# Changing a minibinder against a Methanosarcina methyltransferase subunit

The target is subunit M, the DNA methyltransferase of a type I restriction-modification system, from an unclassified Methanosarcina. The sequence used may be just one domain of it.

Target sequence: MQSIEQMSYLFSMKKLEDMDVLEQGWANVNGQVYVSIYEGHEDCRWSEWKHKPAEEMMKHVRDVVFPFIKNIHDGERFFRSI

Starting binder, 82 residues: SSFLEKLLEASDEEAEKLVEKKAKENPEEYEAIMIGALLANIFKFSDKEEKKEVAEVLKVFAKGVNSKIIEEMAEDMEKEIN

Predicted starting complex, target first:
Amino acid sequence: MQSIEQMSYLFSMKKLEDMDVLEQGWANVNGQVYVSIYEGHEDCRWSEWKHKPAEEMMKHVRDVVFPFIKNIHDGERFFRSI
Amino acid sequence: SSFLEKLLEASDEEAEKLVEKKAKENPEEYEAIMIGALLANIFKFSDKEEKKEVAEVLKVFAKGVNSKIIEEMAEDMEKEIN
Repeated sequence: MQSIEQMSYLFSMKKLEDMDVLEQGWANVNGQVYVSIYEGHEDCRWSEWKHKPAEEMMKHVRDVVFPFIKNIHDGERFFRSI
Repeated sequence: SSFLEKLLEASDEEAEKLVEKKAKENPEEYEAIMIGALLANIFKFSDKEEKKEVAEVLKVFAKGVNSKIIEEMAEDMEKEIN
């Protein structure tokens, strides 16, 4: 069973997707390169797992998506503090 | 009001507490409830066409995990769109 702390990342998923879209948009406008937060983790995009059968979706979200969100969330805090 | 309606009306912090409580009260469906909450978050901030897709995904998921809680959430999403 996953820890209760993983629930605190539930609403980071949408924020991360919105931020990725926004950062890519700003980079395009400014002629800059943005390395997506999903670089190397494309299977964490909602579009990539939304059609999985239920059992596969549960395993994928538990084992891949939630750890990704937690790792990005922790990394984001570190960068913002610098 | 329904569980979904409470989640849609709540602040992020309040929604996390509601999800935690629901998951703890239904430990056999803990992971399913967390996924339902994740989809509710995507639904909340999606436009109408994306909301329809999220509701359909959750409906299929509910059948796959045989969960009345998730089924009711999906039904409530469909009502919210209409």

The site is largely helical. One stretch of the target presents Met7, Leu10, Phe11 and Met13, and another presents Trp46, Trp49, Ala54, Met57, Met58 and Val61. Lys14, Lys15, Lys50 and Arg62 add positive charge. All the complexes here are modelled, and every binding outcome is predicted from them, not measured.

Each trial changes the reference, meaning the best design so far, initially the starting binder. Changed positions always belong to the binder.

## Trial 1: Ala15Asp, Glu16Asp and Phe61Trp

When these changes are introduced, the predicted complex is much weaker. The variant cannot be placed reliably, so we have only the old contacts. In the binder's second helix, Ala15 grazes target Phe11 and Glu16 lies against Ser8 and Phe11; in the fourth, Phe61 rests on target Ala54, Met57 and Met58. Short acids beside an aromatic ring and a bulkier residue at 61 are both plausible liabilities.

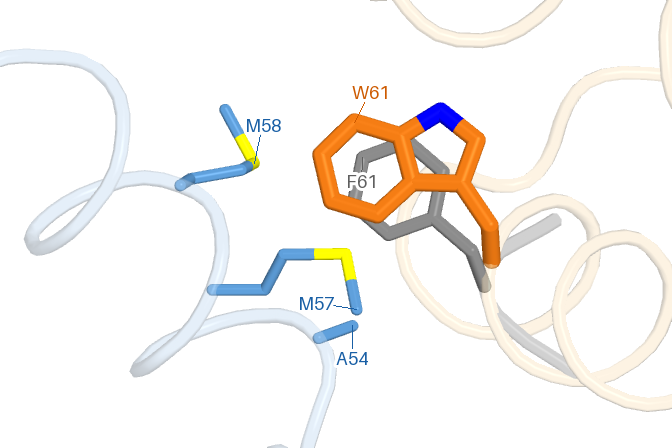
Phe61Trp, overlaid on the earlier pose, by target Ala54, Met57 and Met58, with the old side chain gray, the new one orange and target residues blue. Here and below, any dashes link polar atoms that lie close in one sampled model; a bond that most other predictions lack is treated as absent in the text.

## Trial 2: Glu16Met and Leu38Glu

The modelled grip of this variant on the target tightens, and it becomes the reference. Met16 gives target Leu10 and Phe11 a nonpolar partner in place of an acid. In the third helix, position 38 leaves target Trp49 and Phe66, but as glutamate it lies along Leu10, Phe11 and Met13 and hydrogen-bonds to the backbone of residues 11 to 13. Those bonds may offset the cost of a charge in greasy surroundings. Either change could explain the gain.

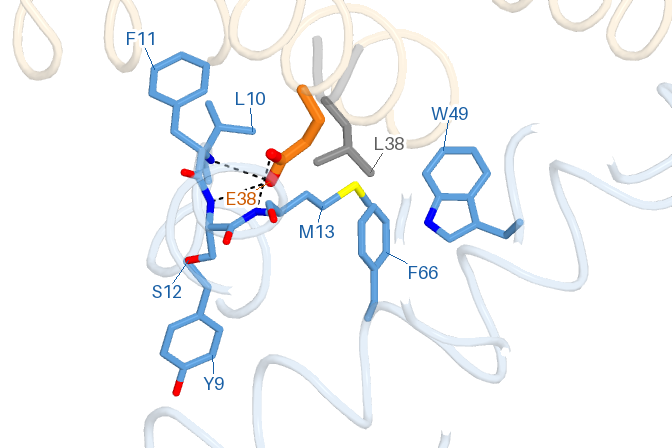
Leu38Glu among target Leu10, Phe11, Ser12, Met13, Trp49 and Phe66.

## Trial 3: Glu28Lys, Met34Gln and Glu38Leu

With these three, predicted binding improves, and all are carried forward. The binder settles differently, and the restored Leu38 trades the backbone hydrogen bonds for nonpolar contact with target Leu10, Met13 and Trp49. Gln34 keeps only target Met7, where methionine also reached Ser3, Gln6 and Phe66. Loop position 28 makes no lasting contact either way. Since leucine returns in an improved design, I suspect Met16 drove the previous gain, though nothing isolates it.

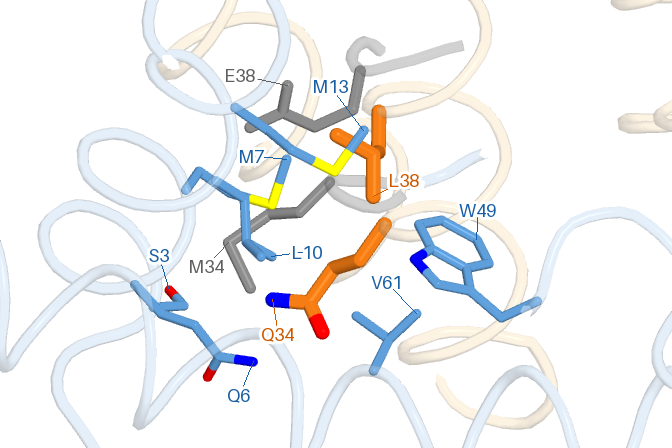
Glu38Leu and Met34Gln with target Ser3, Gln6, Met7, Leu10, Met13 and Trp49.

## Trial 4: Asp12Leu, Glu50Ser and Val54Phe

Computed affinity following these changes turns out far lower, with no dependable binding geometry. In the reference, loop residue Asp12 forms a salt bridge with target Lys15, and Glu50 in the fourth helix forms one with target Lys14. Neither replacement can do that. Phe54 also puts a ring where valine only brushes target Trp46, so both lost charge pairing and crowding are candidates.

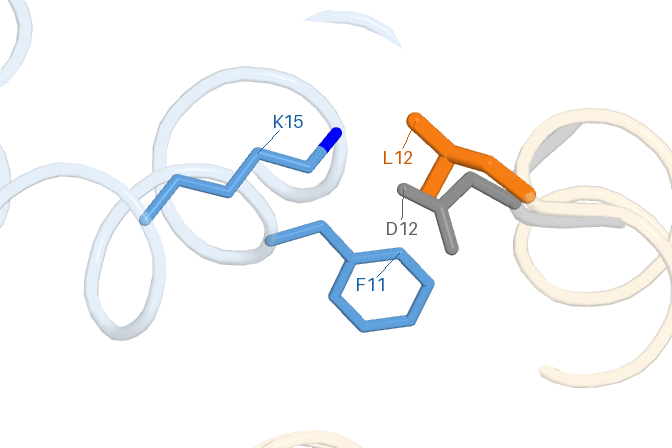
Asp12Leu, overlaid on the earlier pose, beside target Phe11 and Lys15.

## Trial 5: Asn41Glu, Phe45Asn and Glu53Ser

Between the reference and this variant, the better predicted binder is the reference, by a wide margin. The binder repositions. In its third helix, Glu41 keeps target Phe11 and adds Ser12 and a hydrogen bond to the Met13 backbone, while Asn45 leans on target Lys14. Ser53, in the fourth helix, loses the salt bridge to target Lys50. The added contacts evidently do not compensate for whatever is disturbed.

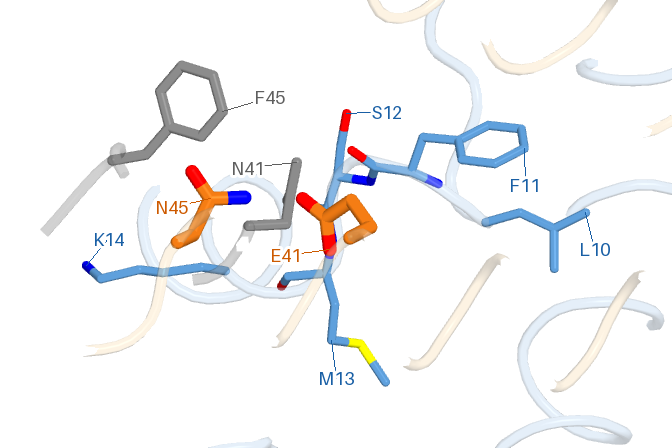
Asn41Glu and Phe45Asn along target residues Leu10 to Lys14.

## Trial 6: Gln34Glu, Val54Trp and Phe61Trp

Introduced into the reference, these changes produce a large predicted loss in binding. No convincing complex emerges. Glu34 would put a charge where glutamine meets target Met7, and the tryptophans would add bulk near target Trp46 and the Met57–Met58 patch. Any of these could obstruct the fit.

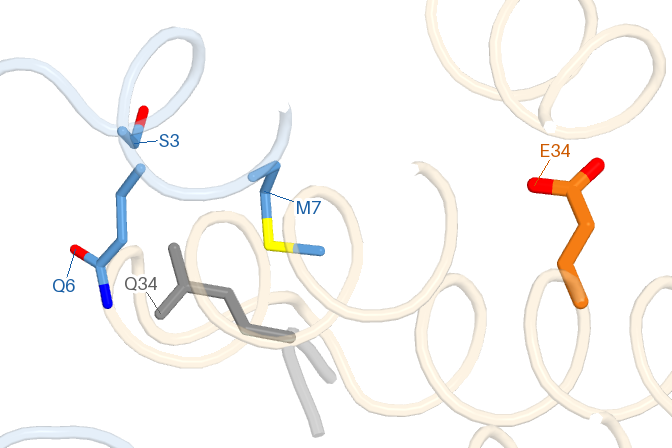
Gln34Glu, overlaid on the earlier pose, near target Ser3, Gln6 and Met7.

## Trial 7: Glu20Gln and Val54Leu

When this pair is introduced, the modelled complex is far weaker. Position 20, in the second helix, goes from no persistent contact to a light touch on target Ile4. Leu54 meets target Trp46 more fully than valine does, but binder Ile35 loses target Met58. Extra bulk at 54 may prop the surfaces apart, although these small differences hardly explain so large a loss.

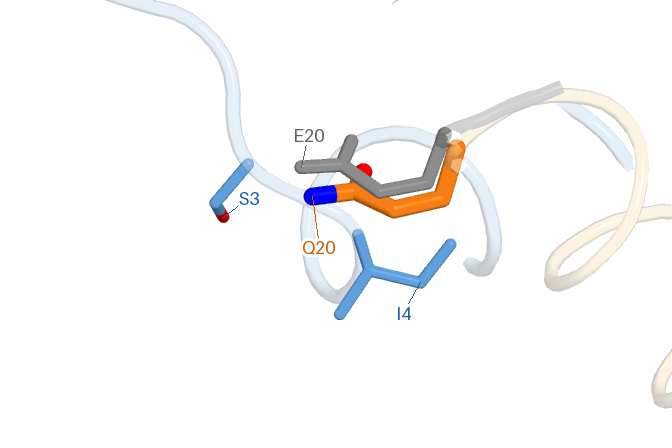
Glu20Gln beside target Ser3 and Ile4.

## Trial 8: Glu53Tyr and Val54Tyr

The predicted grip of this variant loosens sharply, and its position on the target is unresolved. Tyr53 cannot make glutamate's salt bridge with target Lys50, and Tyr54 again enlarges the side chain next to target Trp46. Adjacent rings may be more than this part of the interface can hold.

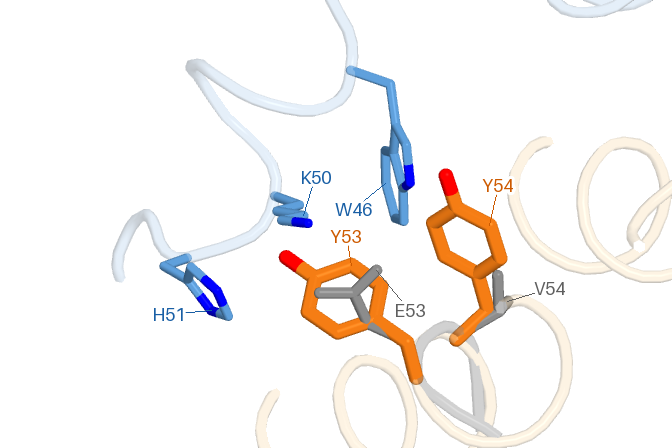
Glu53Tyr and Val54Tyr, overlaid on the earlier pose, near target Trp46, Lys50 and His51.

## Trial 9: Glu53Ser and Phe61Leu

For these two changes, computed binding worsens greatly. Ser53 lets go of target Lys50. Leu61 keeps target Ala54 and Met58 but no longer reaches Met57, suggesting that it fills the patch less well than a flat ring. Binder Leu39 and Ile42 pick up target Trp49, without rescuing the variant.

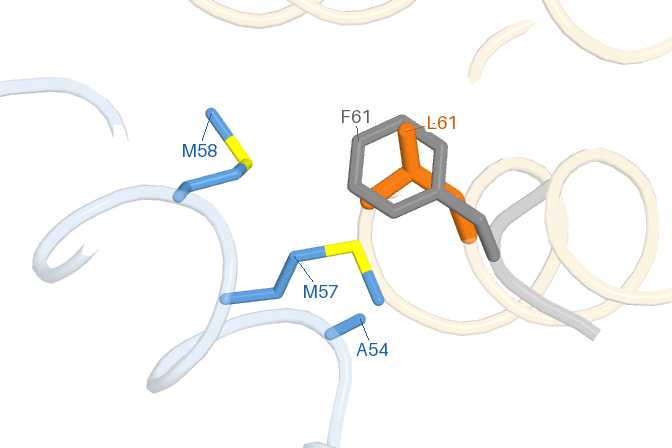
Phe61Leu against target Ala54, Met57 and Met58.

## Trial 10: Ala32Glu and Ile35Arg

Predicted affinity following these changes turns out much lower, and the model finds no trustworthy arrangement. Both sit in the third helix, where Ala32 skims target Met58 and Ile35 nestles against Met58 and Val61. Charges probably suit that nonpolar surface poorly, and Arg35 would also lie near target Arg62.

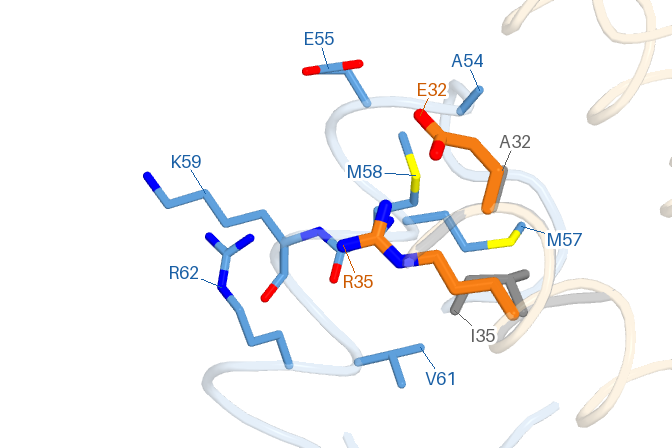
Ile35Arg and Ala32Glu, overlaid on the earlier pose, by target Met58, Val61 and Arg62.

## Trial 11: Ala15Asp and Phe61Tyr

Of the reference and this variant, the reference is expected to bind far better. The variant's placement is too uncertain to read contacts from. Asp15 would put a carboxylate where alanine touches target Phe11, and Tyr61 would add a hydroxyl by target Ala54, Met57 and Met58. Both bring polar groups to nonpolar contacts.

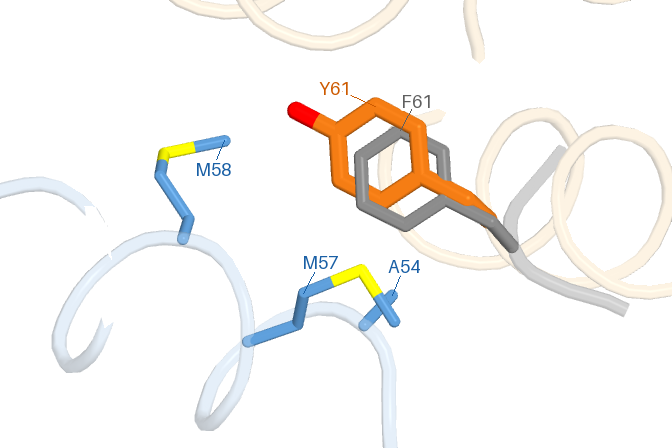
Phe61Tyr with target Ala54, Met57 and Met58.

## Trial 12: Tyr30Phe and Phe61Gly

Made in the reference, these changes produce a steep loss in predicted binding. Again there is no reliable complex. Tyr30, which touches target Met1, loses only its hydroxyl. Gly61 removes the whole side chain covering target Ala54, Met57 and Met58, and glycine tends to destabilize helices, so it is my stronger suspect.

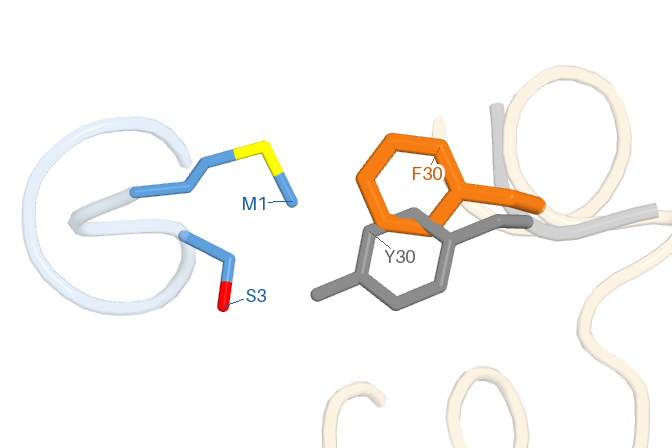
Tyr30Phe, overlaid on the earlier pose, near target Met1 and Ser3.

## Trial 13: Gln34Trp and Glu53Gln

When these are introduced, the computed complex is very much weaker. The binder moves, with Trp34 leaving target Met7 for Phe11, Phe66 and Phe79. Gln53 exchanges the salt bridge to target Lys50 for contact with Ala54 and a hydrogen bond to the Lys52 backbone. Binder Glu31 loses target Met58 and its salt bridge to Arg62. The new aromatic cluster may come at the expense of the original fit.

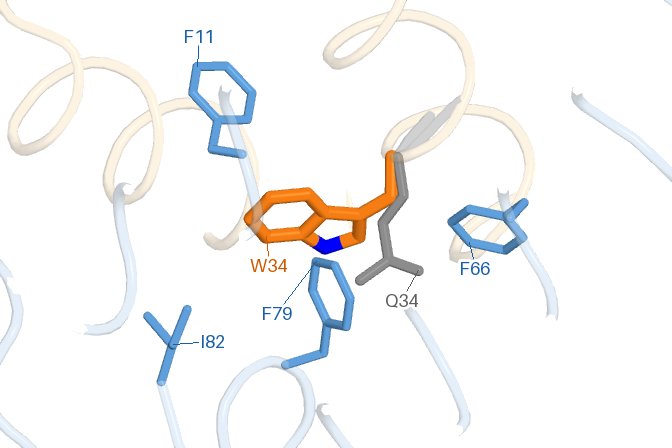
Gln34Trp with target Phe11, Phe66 and Phe79, the old binder overlaid on the new pose.

## Trial 14: Met16Pro and Glu53Asp

The predicted grip of this variant tightens, making it the new reference. Pro16 keeps target Ile4, Ser8 and Phe11 while giving up Met7, and binder Val19 gains Phe11. Proline is compact and nonpolar, and is probably tolerated because it sits early in its helix. Asp53 only grazes target Lys50, so that salt bridge is dispensable here, although the negative charge may still help. The two contributions cannot be separated.

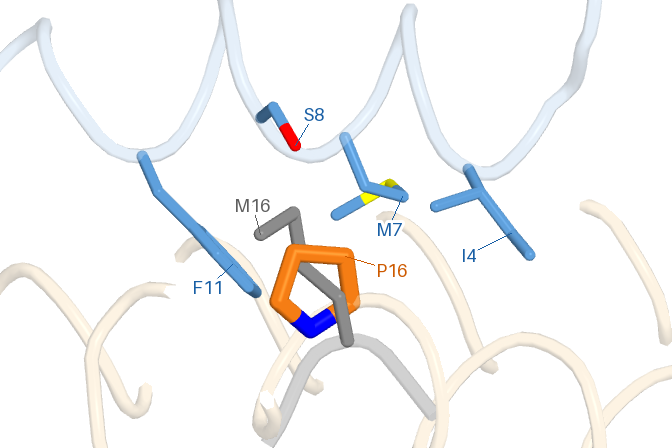
Met16Pro against target Ile4, Met7, Ser8 and Phe11.

## Trial 15: Pro16Glu and Asp76Glu

With this pair, modelled binding worsens markedly. Glu16 retains only target Phe11. Binder Val19 loses that same ring, and binder Glu20 and Tyr30 lose their hydrogen bonds to target Ser3. Position 76, in the fifth helix, stays clear of the target in both forms, so the return of an acid at 16 is the likelier cause.

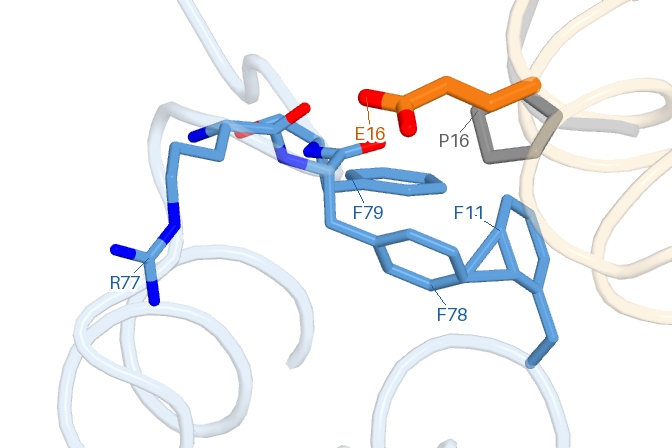
Pro16Glu with target Phe11, Arg77, Phe78 and Phe79, the old binder overlaid on the new pose.

## Trial 16: Leu38Phe and Ile42Leu

Expected affinity following these changes turns out far lower. Phe38 keeps target Leu10 and Trp49 and adds Met13 and Trp46, but loses Val61. One turn along the helix, Leu42 keeps target Trp46 and swaps Met13 for Lys14. Binder Glu31 also loses target Met58. Both replacements are hydrophobic, which points to shape as the problem.

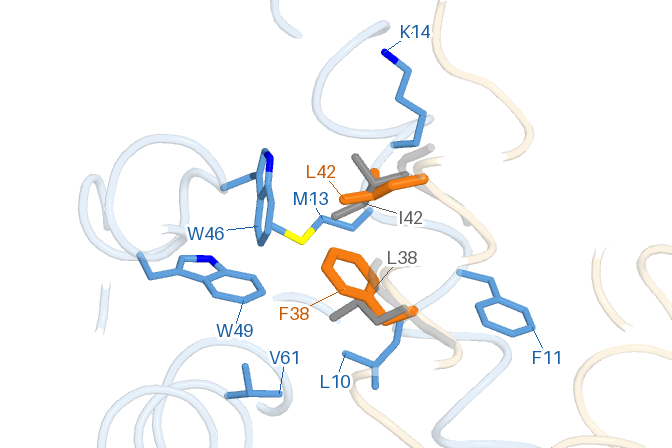
Leu38Phe and Ile42Leu among target Leu10, Met13, Lys14, Trp46, Trp49 and Val61.

## Trial 17: Glu20Gln and Phe45Asp

Between the reference and this variant, the prediction favors the reference. Gln20 preserves glutamate's hydrogen bond to target Ser3 and its contact with Ile4. Asp45 lies against target Lys14, which phenylalanine only skims, but forms no salt bridge. The contacts leave this loss unexplained.

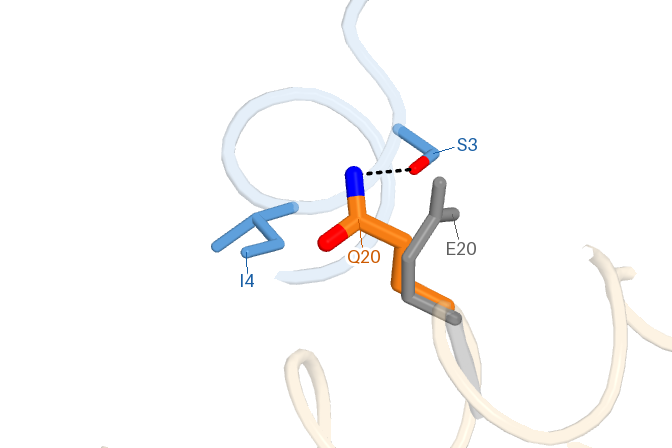
Glu20Gln next to target Ser3 and Ile4.

## Trial 18: Ala37Val and Val57Gln

Introduced into the reference, these changes produce a large drop in computed binding. Val37, in the third helix, adds target Leu10 to alanine's contact with Phe11. Gln57, in the fourth, keeps target Trp46 but loses Lys50. Elsewhere, binder Pro16 loses target Ile4, Leu38 loses Trp49, and Tyr30 loses its hydrogen bond to Ser3. Extra bulk at 37 or polarity at 57 could be unsettling the wider fit.

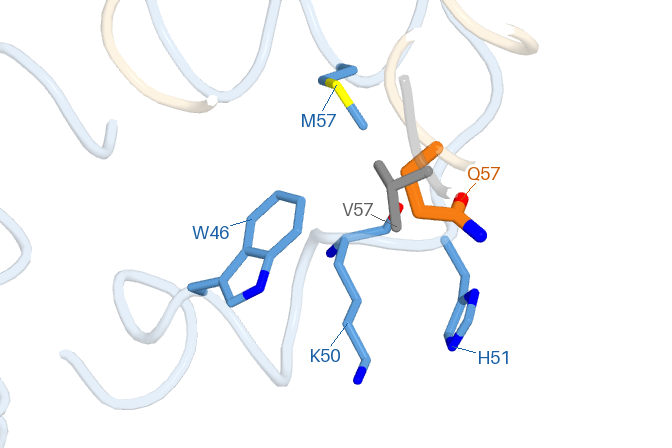
Val57Gln near target Trp46, Lys50, His51 and Met57.

## Trial 19: Asp12Met and Phe61Leu

When these changes are introduced, the predicted complex is much weaker. Met12 gives up the salt bridge to target Lys15 and finds no stable partner, while Leu61 holds only target Met58. The binder slips, taking Ala15 off target Phe11 and Pro16 off Ile4 and Ser8. Weakening two distant anchors together plausibly allows that movement.

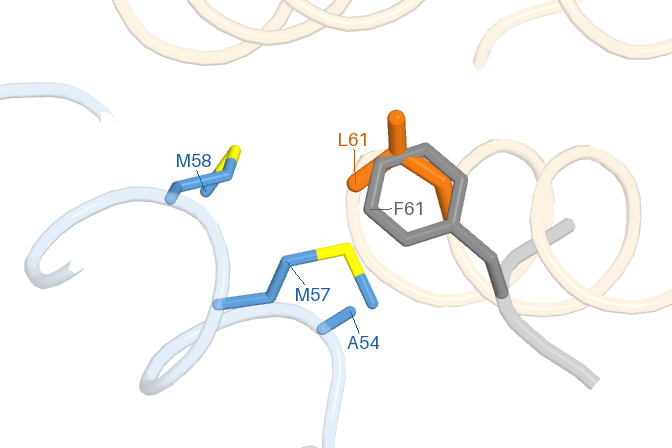
Phe61Leu beside target Ala54, Met57 and Met58.

## The final design and what the target wants

The best design is the one from trial 14. It differs from the start by Glu16Pro, Glu28Lys, Met34Gln and Glu53Asp, and is predicted to bind far better, with a confidently modelled interface.

Final sequence: SSFLEKLLEASDEEAPKLVEKKAKENPKEYEAIQIGALLANIFKFSDKEEKKDVAEVLKVFAKGVNSKIIEEMAEDMEKEIN

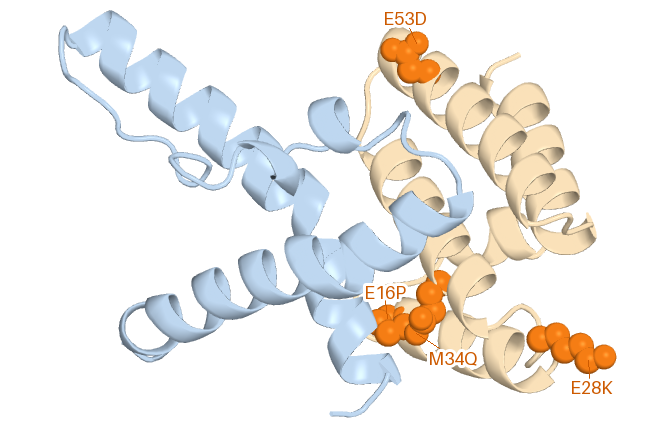
The final complex, with the target pale blue, the binder pale orange and side chains that differ from the start as orange spheres.

Every trial combines changes, so the preferences at individual positions are inferences. The predictions favor a closely fitted nonpolar center on the binder's third helix: Ile35 against target Met58 and Val61, Leu38 against Leu10, Trp49 and Val61, and Leu39 and Ile42 against Trp46. On the fourth helix they favor Val57 beside target Trp46 and Lys50, and phenylalanine at 61 over Ala54, Met57 and Met58. Every variant that replaces Phe61 or enlarges Val54 fares far worse.

Around target Phe11, the predictions favor small or nonpolar binder residues: Ala15, Val19, Ala37, and proline or methionine at 16, along with the neutral Asn41. Binder Gln34 suits target Met7. Polar partners sit mainly at the rim, where binder Asp12 pairs with target Lys15, Glu31 pairs with Arg62, Glu20 and Tyr30 hydrogen-bond to Ser3, and Glu50 hydrogen-bonds to Trp46. Position 53 does best in designs that keep it acidic, even without a salt bridge.

The predictions argue against charge at binder positions 15, 16 and 35, larger rings at 34, 38 and 54, and removing the acid at 12. Above all, they favor preserving the fit across both target patches, since several variants gain local contacts and still lose predicted affinity.